Student: A methionine sits on a helix in the middle of this site on a TIGR04140 family protein from Thermococci. How does the nanobody meet it?

The target is: MIKEILTAIPPNELMEILKKANVNLNALIEESEPFHGMPRWKVTLEGSEEEIEKFMEVLRLARAGG

The starting nanobody is: DVQLVESGGGLVQAGGSLRLSCAASGFSIRDYILYWGRQAPGKGREWVSGINGDGSVLAYAKSVKGRFTISRDNAKNTLYLQMNNLKPEDTALYYCAREDDYPPYPLYWGQGTQVTVSS

Computed backbone of the complex, before any changes:
Amino acid sequence: MIKEILTAIPPNELMEILKKANVNLNALIEESEPFHGMPRWKVTLEGSEEEIEKFMEVLRLARAGG
Amino acid sequence: DVQLVESGGGLVQAGGSLRLSCAASGFSIRDYILYWGRQAPGKGREWVSGINGDGSVLAYAKSVKGRFTISRDNAKNTLYLQMNNLKPEDTALYYCAREDDYPPYPLYWGQGTQVTVSS
């Protein structure tokens, strides 16, 4: 399964979040066009639906608890 | 002792290619997120690319995506940057980095290797 997301979280922090989530995924992070003047990063996730959802849950919590 | 030693820099014509190496000692790169950064004369440091421990996660800055490829060979304890279609604006001191084991996870930096791209 392949999922694309956009985030303002920079690559060094994304890699730390991926490490903490302890998921079995491949990811490609590429700088994208700014949104409302803010940097954006395109993250392409490849893996099982279960592993992708585990990461998405961790990512949502990381943004919420900040 | 943790050491990172970059090599492979040099003078190259625009459109050309170079492959940089970063030899690590004092630790196994297998366990670490590794980065390439660069600093052009009179400018601040720019993050270029990153790769996680098993190579499953790759990251690139907009300025280099599609032209540069990060890779690692954990058996040789070495990080690589393949640079294709080089441009004069790629001229910089290129250095590799590793994060620390402990918060706040500051980066350990190599000494750098100079890349000069002539038009």

Tutor: All structures and binding effects here are computed, not measured, and may be mistaken. Numbering runs sequentially along each chain. That methionine, target M15, lies against binder I33 and V57. Beside it, binder S56, L58 and Y60 form backbone hydrogen bonds with the target strand at A27, I29 and E31. Each round edits the parent sequence, meaning the best design so far.

Student: Does I33T improve or worsen binding?

Tutor: It worsens predicted binding. In CDR1, I33 rests against target M15, and smaller, more polar threonine probably covers that greasy side chain less well. The variant has no reliable pose.

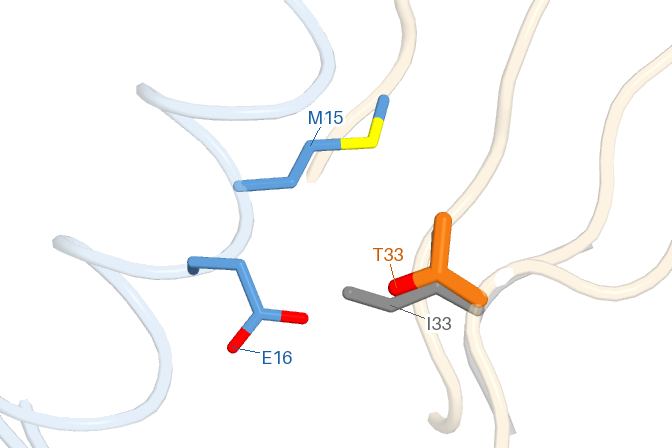
I33T beside target M15 and E16, with the old side chain gray, the new one orange and target residues blue. The close-ups each come from a single predicted structure, whose polar contacts are dashed; the text follows the consensus of the predictions, so the two can differ.

Student: Does L58W undermine what the parent sequence does well?

Tutor: Yes, it is predicted to. L58 in CDR2 pairs its backbone with target A27 and I29. Tryptophan could in principle do likewise, but its placement is uncertain, so the contacts leave the loss unexplained.

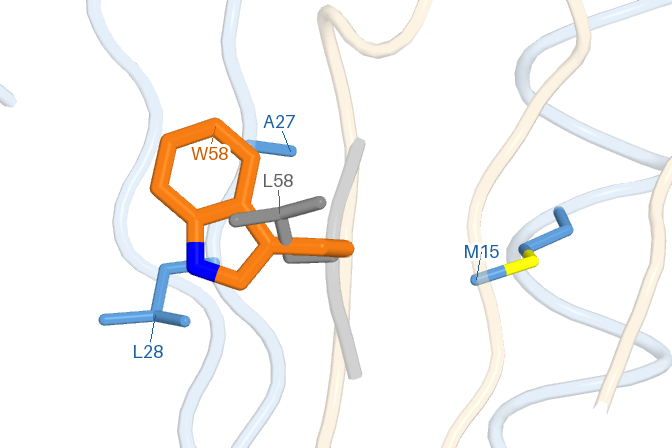
L58W laid onto the parent's pose, with target M15, A27 and L28.

Student: What is the expected affinity change for I51M, V57I and L58N together?

Tutor: A decrease. Binder I51 only grazes target M15, while V57 nestles against target M15, L18 and A27, next to the strand-pairing L58. Isoleucine might crowd that spot, but no clear pose emerges and the edits cannot be separated.

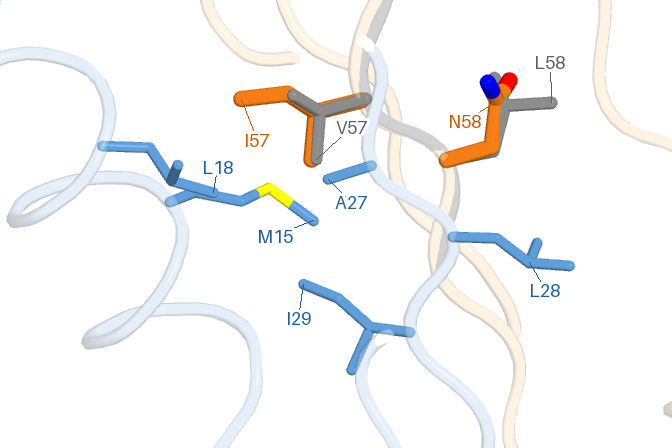
V57I and L58N with target M15, L18, A27, L28 and I29.

Student: Does V57L alone help or hurt?

Tutor: It hurts modelled binding and leaves the docking uncertain. Leucine is hydrophobic like valine but reaches farther, suggesting limited room beside target M15 and L18.

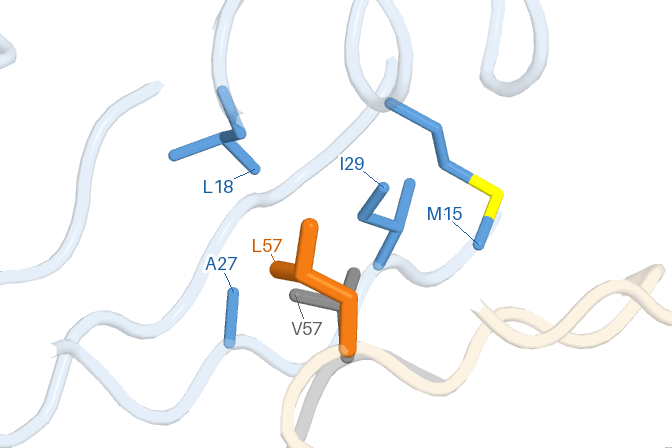
V57L with target M15, L18, A27 and I29.

Student: Do G50I and A59I undercut the parent sequence?

Tutor: Yes, the prediction is worse. Binder G50 skims target M15, and A59 fits against target P11 and I29. Branched side chains may hold the surfaces apart, though there is no dependable structure to confirm it.

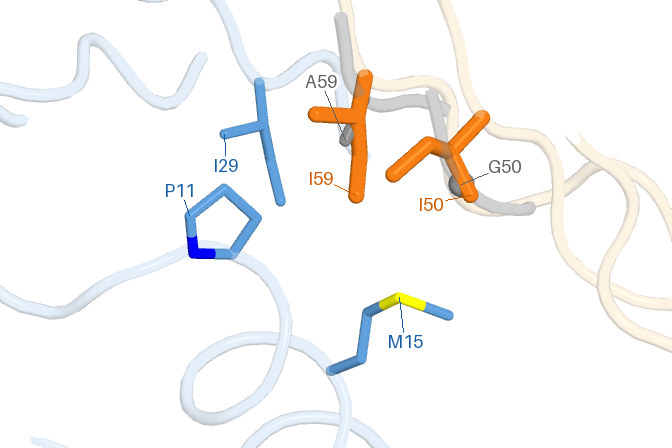
G50I and A59I with target P11, M15 and I29.

Student: How should affinity change with I33F, L58K and E99D?

Tutor: It is expected to fall. These alter the packing on target M15, a strand-pairing residue, and a CDR3 acid near target E16. Aspartate keeps that like charge. With the new contacts unresolved, no single edit takes the blame.

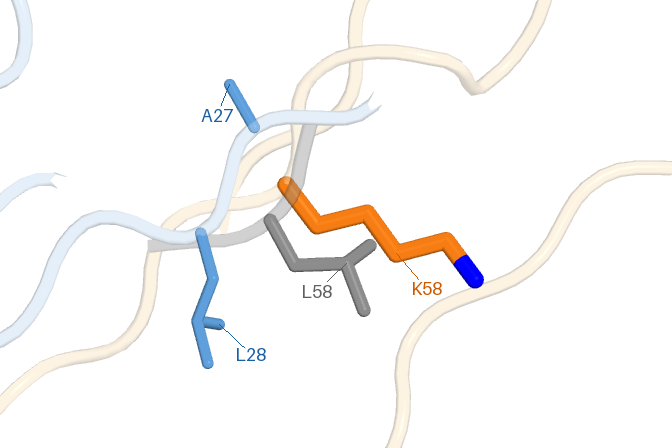
L58K with target A27 and L28.

Student: Is binding better or worse with I33L, Y35F and L58F?

Tutor: Worse, as computed, with no settled pose. Binder Y35 lies against target N12 and loses its hydroxyl, while the other edits reshape the side chain on target M15 and add a ring by the strand. Staying hydrophobic seems insufficient.

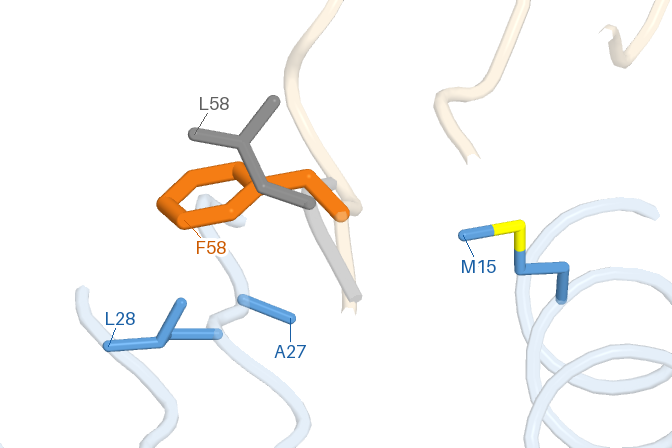
L58F laid onto the parent's pose, with target M15, A27 and L28.

Student: Do G50Y and S56G undermine the existing fit?

Tutor: Yes, in the prediction, which cannot place the variant firmly. Binder S56 touches target N26 and bonds to the backbone of target A27. Glycine may loosen that pairing, or tyrosine may crowd target M15.

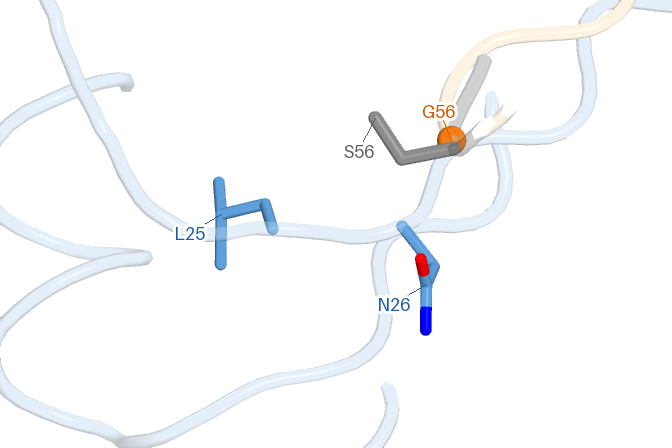
S56G laid onto the parent's pose, with target L25 and N26.

Student: What happens to expected affinity with G50A, S56P and E99D?

Tutor: It drops. Proline lacks an amide hydrogen and restricts the backbone, which could disturb pairing with target A27. But the pose is unclear, and the added methyl near target M15 or shorter acid near target E16 may contribute.

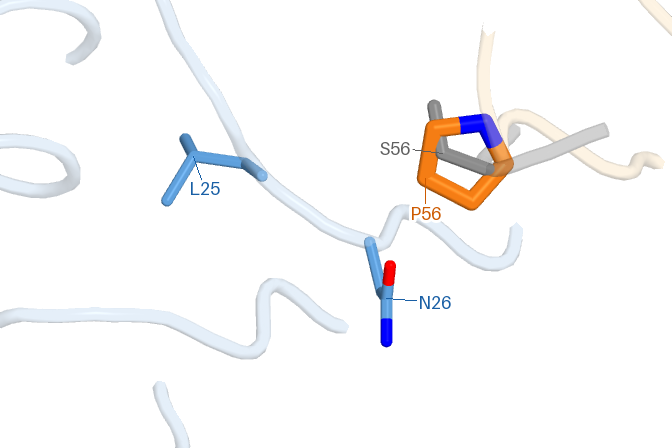
S56P with target L25 and N26.

Student: Do S56I, V57P and L58I improve or worsen binding?

Tutor: They worsen predicted binding. All lie in the stretch that pairs with target A27 and I29. A central proline could distort it, although the new geometry is too uncertain to tell.

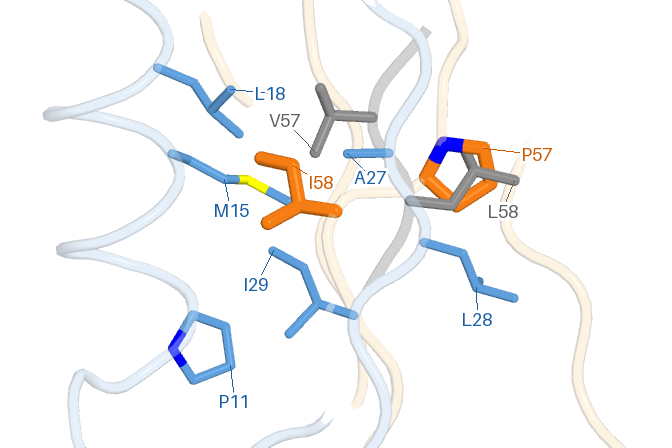
V57P and L58I laid onto the parent's pose, with target residues including M15, A27 and I29.

Student: Do S56T and P106G undermine the parent sequence?

Tutor: No, they are predicted to build on it, and both carry forward. Threonine, which suits extended strands, keeps serine's contacts with target N26 and A27. Position 106 in CDR3 has no lasting target contact before or after. Binder D31 gains a backbone hydrogen bond to target K19, while binder A59 loses target P11. Either edit could be responsible.

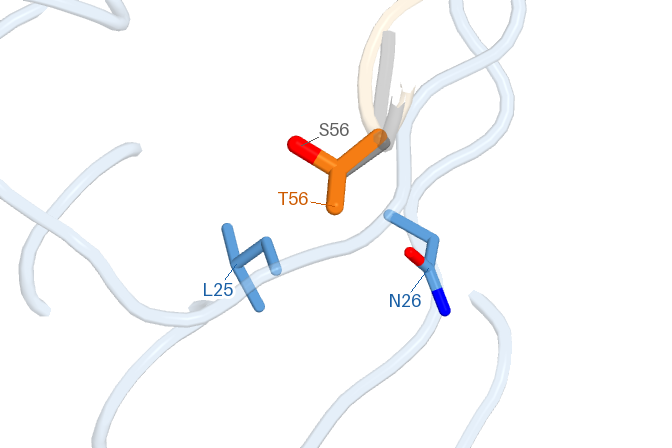
S56T with target L25 and N26.

Student: What affinity change is expected from T56I and L58G?

Tutor: A large decrease, with no trustworthy pose. Both parent residues bond to the target strand. Flexible glycine may destabilize that pairing, and isoleucine removes a hydroxyl beside target N26.

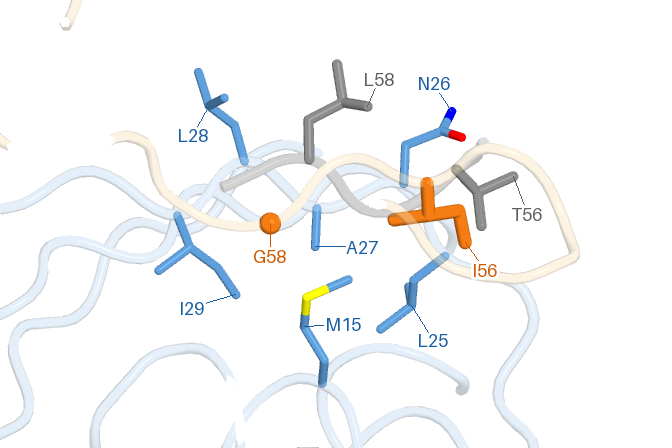
T56I and L58G laid onto the parent's pose, with target M15 and L25 through I29.

Student: Do I33Y, Y35H and A59F help or hurt?

Tutor: They hurt predicted binding badly. Binder I33 now lies against target M15 and E16, Y35 against target N12, and A59 against target I29. Two new rings may overfill the interface while histidine covers less, but their positions remain unresolved.

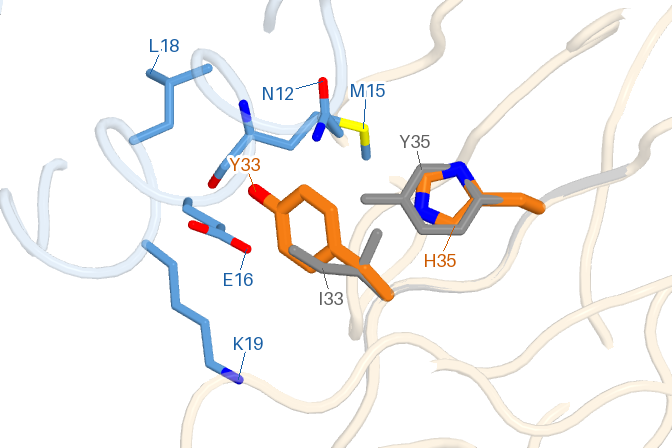
I33Y and Y35H laid onto the parent's pose, with target N12, M15, E16, L18 and K19.

Student: Do I33L, Y35F and L58Y erode what the parent sequence achieves?

Tutor: Yes, severely, and the prediction finds no convincing pose. I33L and Y35F again accompany a loss, so the original packing on the target helix may matter. Both rounds also put a ring at binder position 58, which could equally explain it.

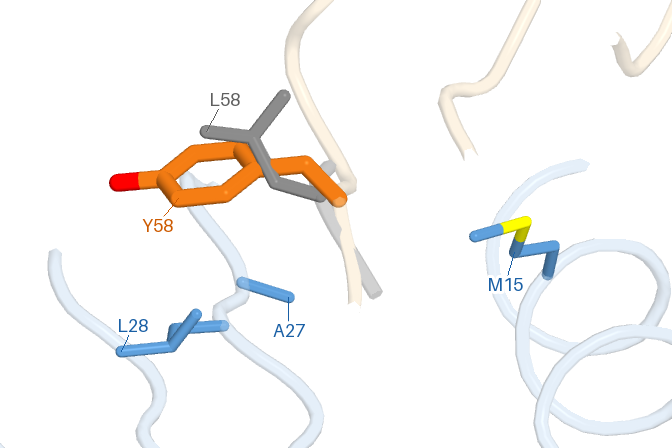
L58Y with target M15, A27 and L28.

Student: What is the expected affinity change for V57A, D101N and P103H?

Tutor: An increase, making this the parent sequence. Alanine keeps target M15 but gives up valine's packing on target L18 and A27, and binder T56 leaves target N26. Neither edited CDR3 position holds the target steadily, before or after. However, binder I33 gains target K19, and binder Y105 gains packing on target E13 and a backbone hydrogen bond to target E16. The binder may settle closer to the helix, though no edit earns sole credit.

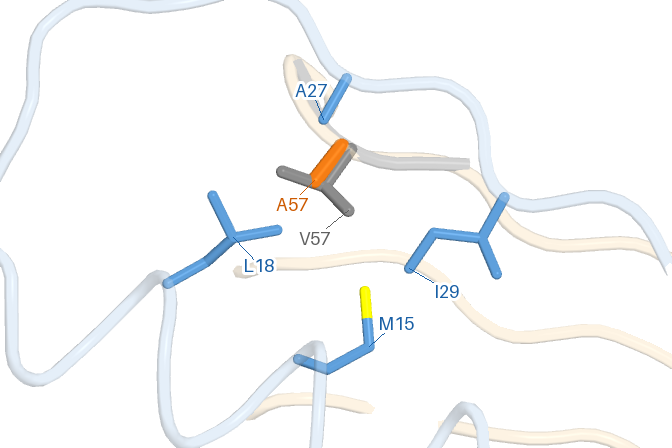
V57A with target M15, L18, A27 and I29.

Student: Can you tell me whether G50N improves or worsens binding?

Tutor: It greatly worsens modelled binding, leaving no firm pose. Glycine only brushes target M15, yet every replacement so far accompanies a loss. There may be no room for a side chain, or the backbone may need glycine's flexibility.

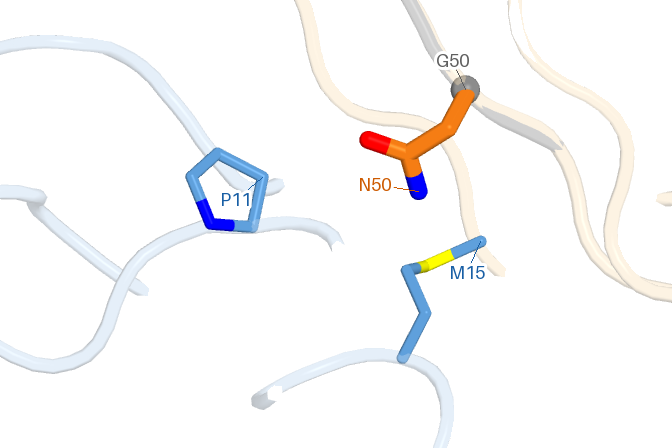
G50N laid onto the parent's pose, with target P11 and M15.

Student: Does N101D undermine the parent sequence?

Tutor: No, it builds on it in the prediction and is kept. Neither residue touches the target consistently, so direct contacts do not explain why. Since this restores the original aspartate, the earlier gain probably comes from V57A, P103H or both.

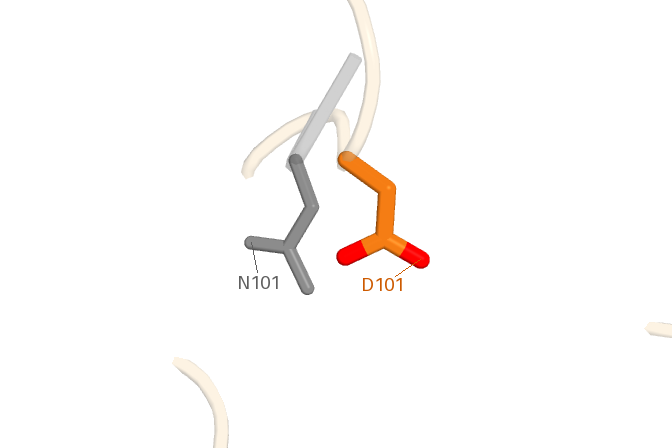
N101D, with no target residue close enough to be drawn.

Student: Which design is best overall?

Tutor: The one carrying S56T, V57A, P103H and P106G. It is predicted to be far better than the start, with moderate confidence in its interface.

Its sequence is: DVQLVESGGGLVQAGGSLRLSCAASGFSIRDYILYWGRQAPGKGREWVSGINGDGTALAYAKSVKGRFTISRDNAKNTLYLQMNNLKPEDTALYYCAREDDYHPYGLYWGQGTQVTVSS

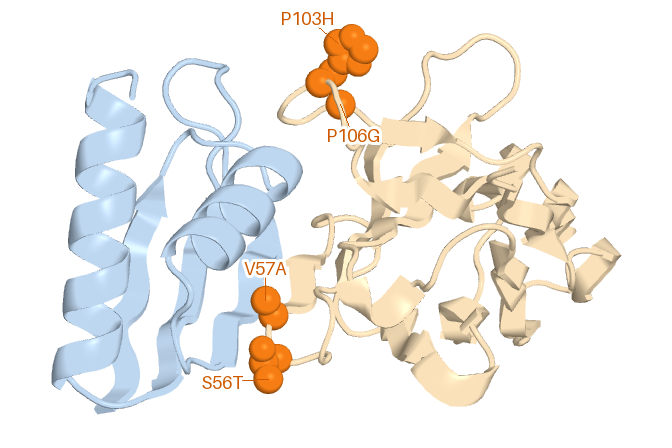
The final complex, with the target pale blue, the binder pale orange and side chains that differ from the start as orange spheres.

Student: What does this target want from a binder?

Tutor: The predictions favor backbone pairing from binder T56, L58 and Y60 to target A27, I29 and E31. Along the target helix, they favor hydrophobic binder I33 over M15, E16 and K19, with binder tyrosines Y35 on N12 and Y105 on E13 and E16. Target K19 also takes a backbone hydrogen bond from binder D31 and a salt bridge from binder E99.

The framework, never edited here, supplies aromatic W47 against target P11 and W41, and positive K62 and K65 beside target E33 and E30.

The predictions also favor small residues at binder positions 50, 57 and 59: glycine, alanine and alanine. They argue against replacing binder G50 or L58, enlarging position 57, or making I33 small and polar. Proline in the pairing stretch also looks best avoided, though that evidence comes only from combined edits.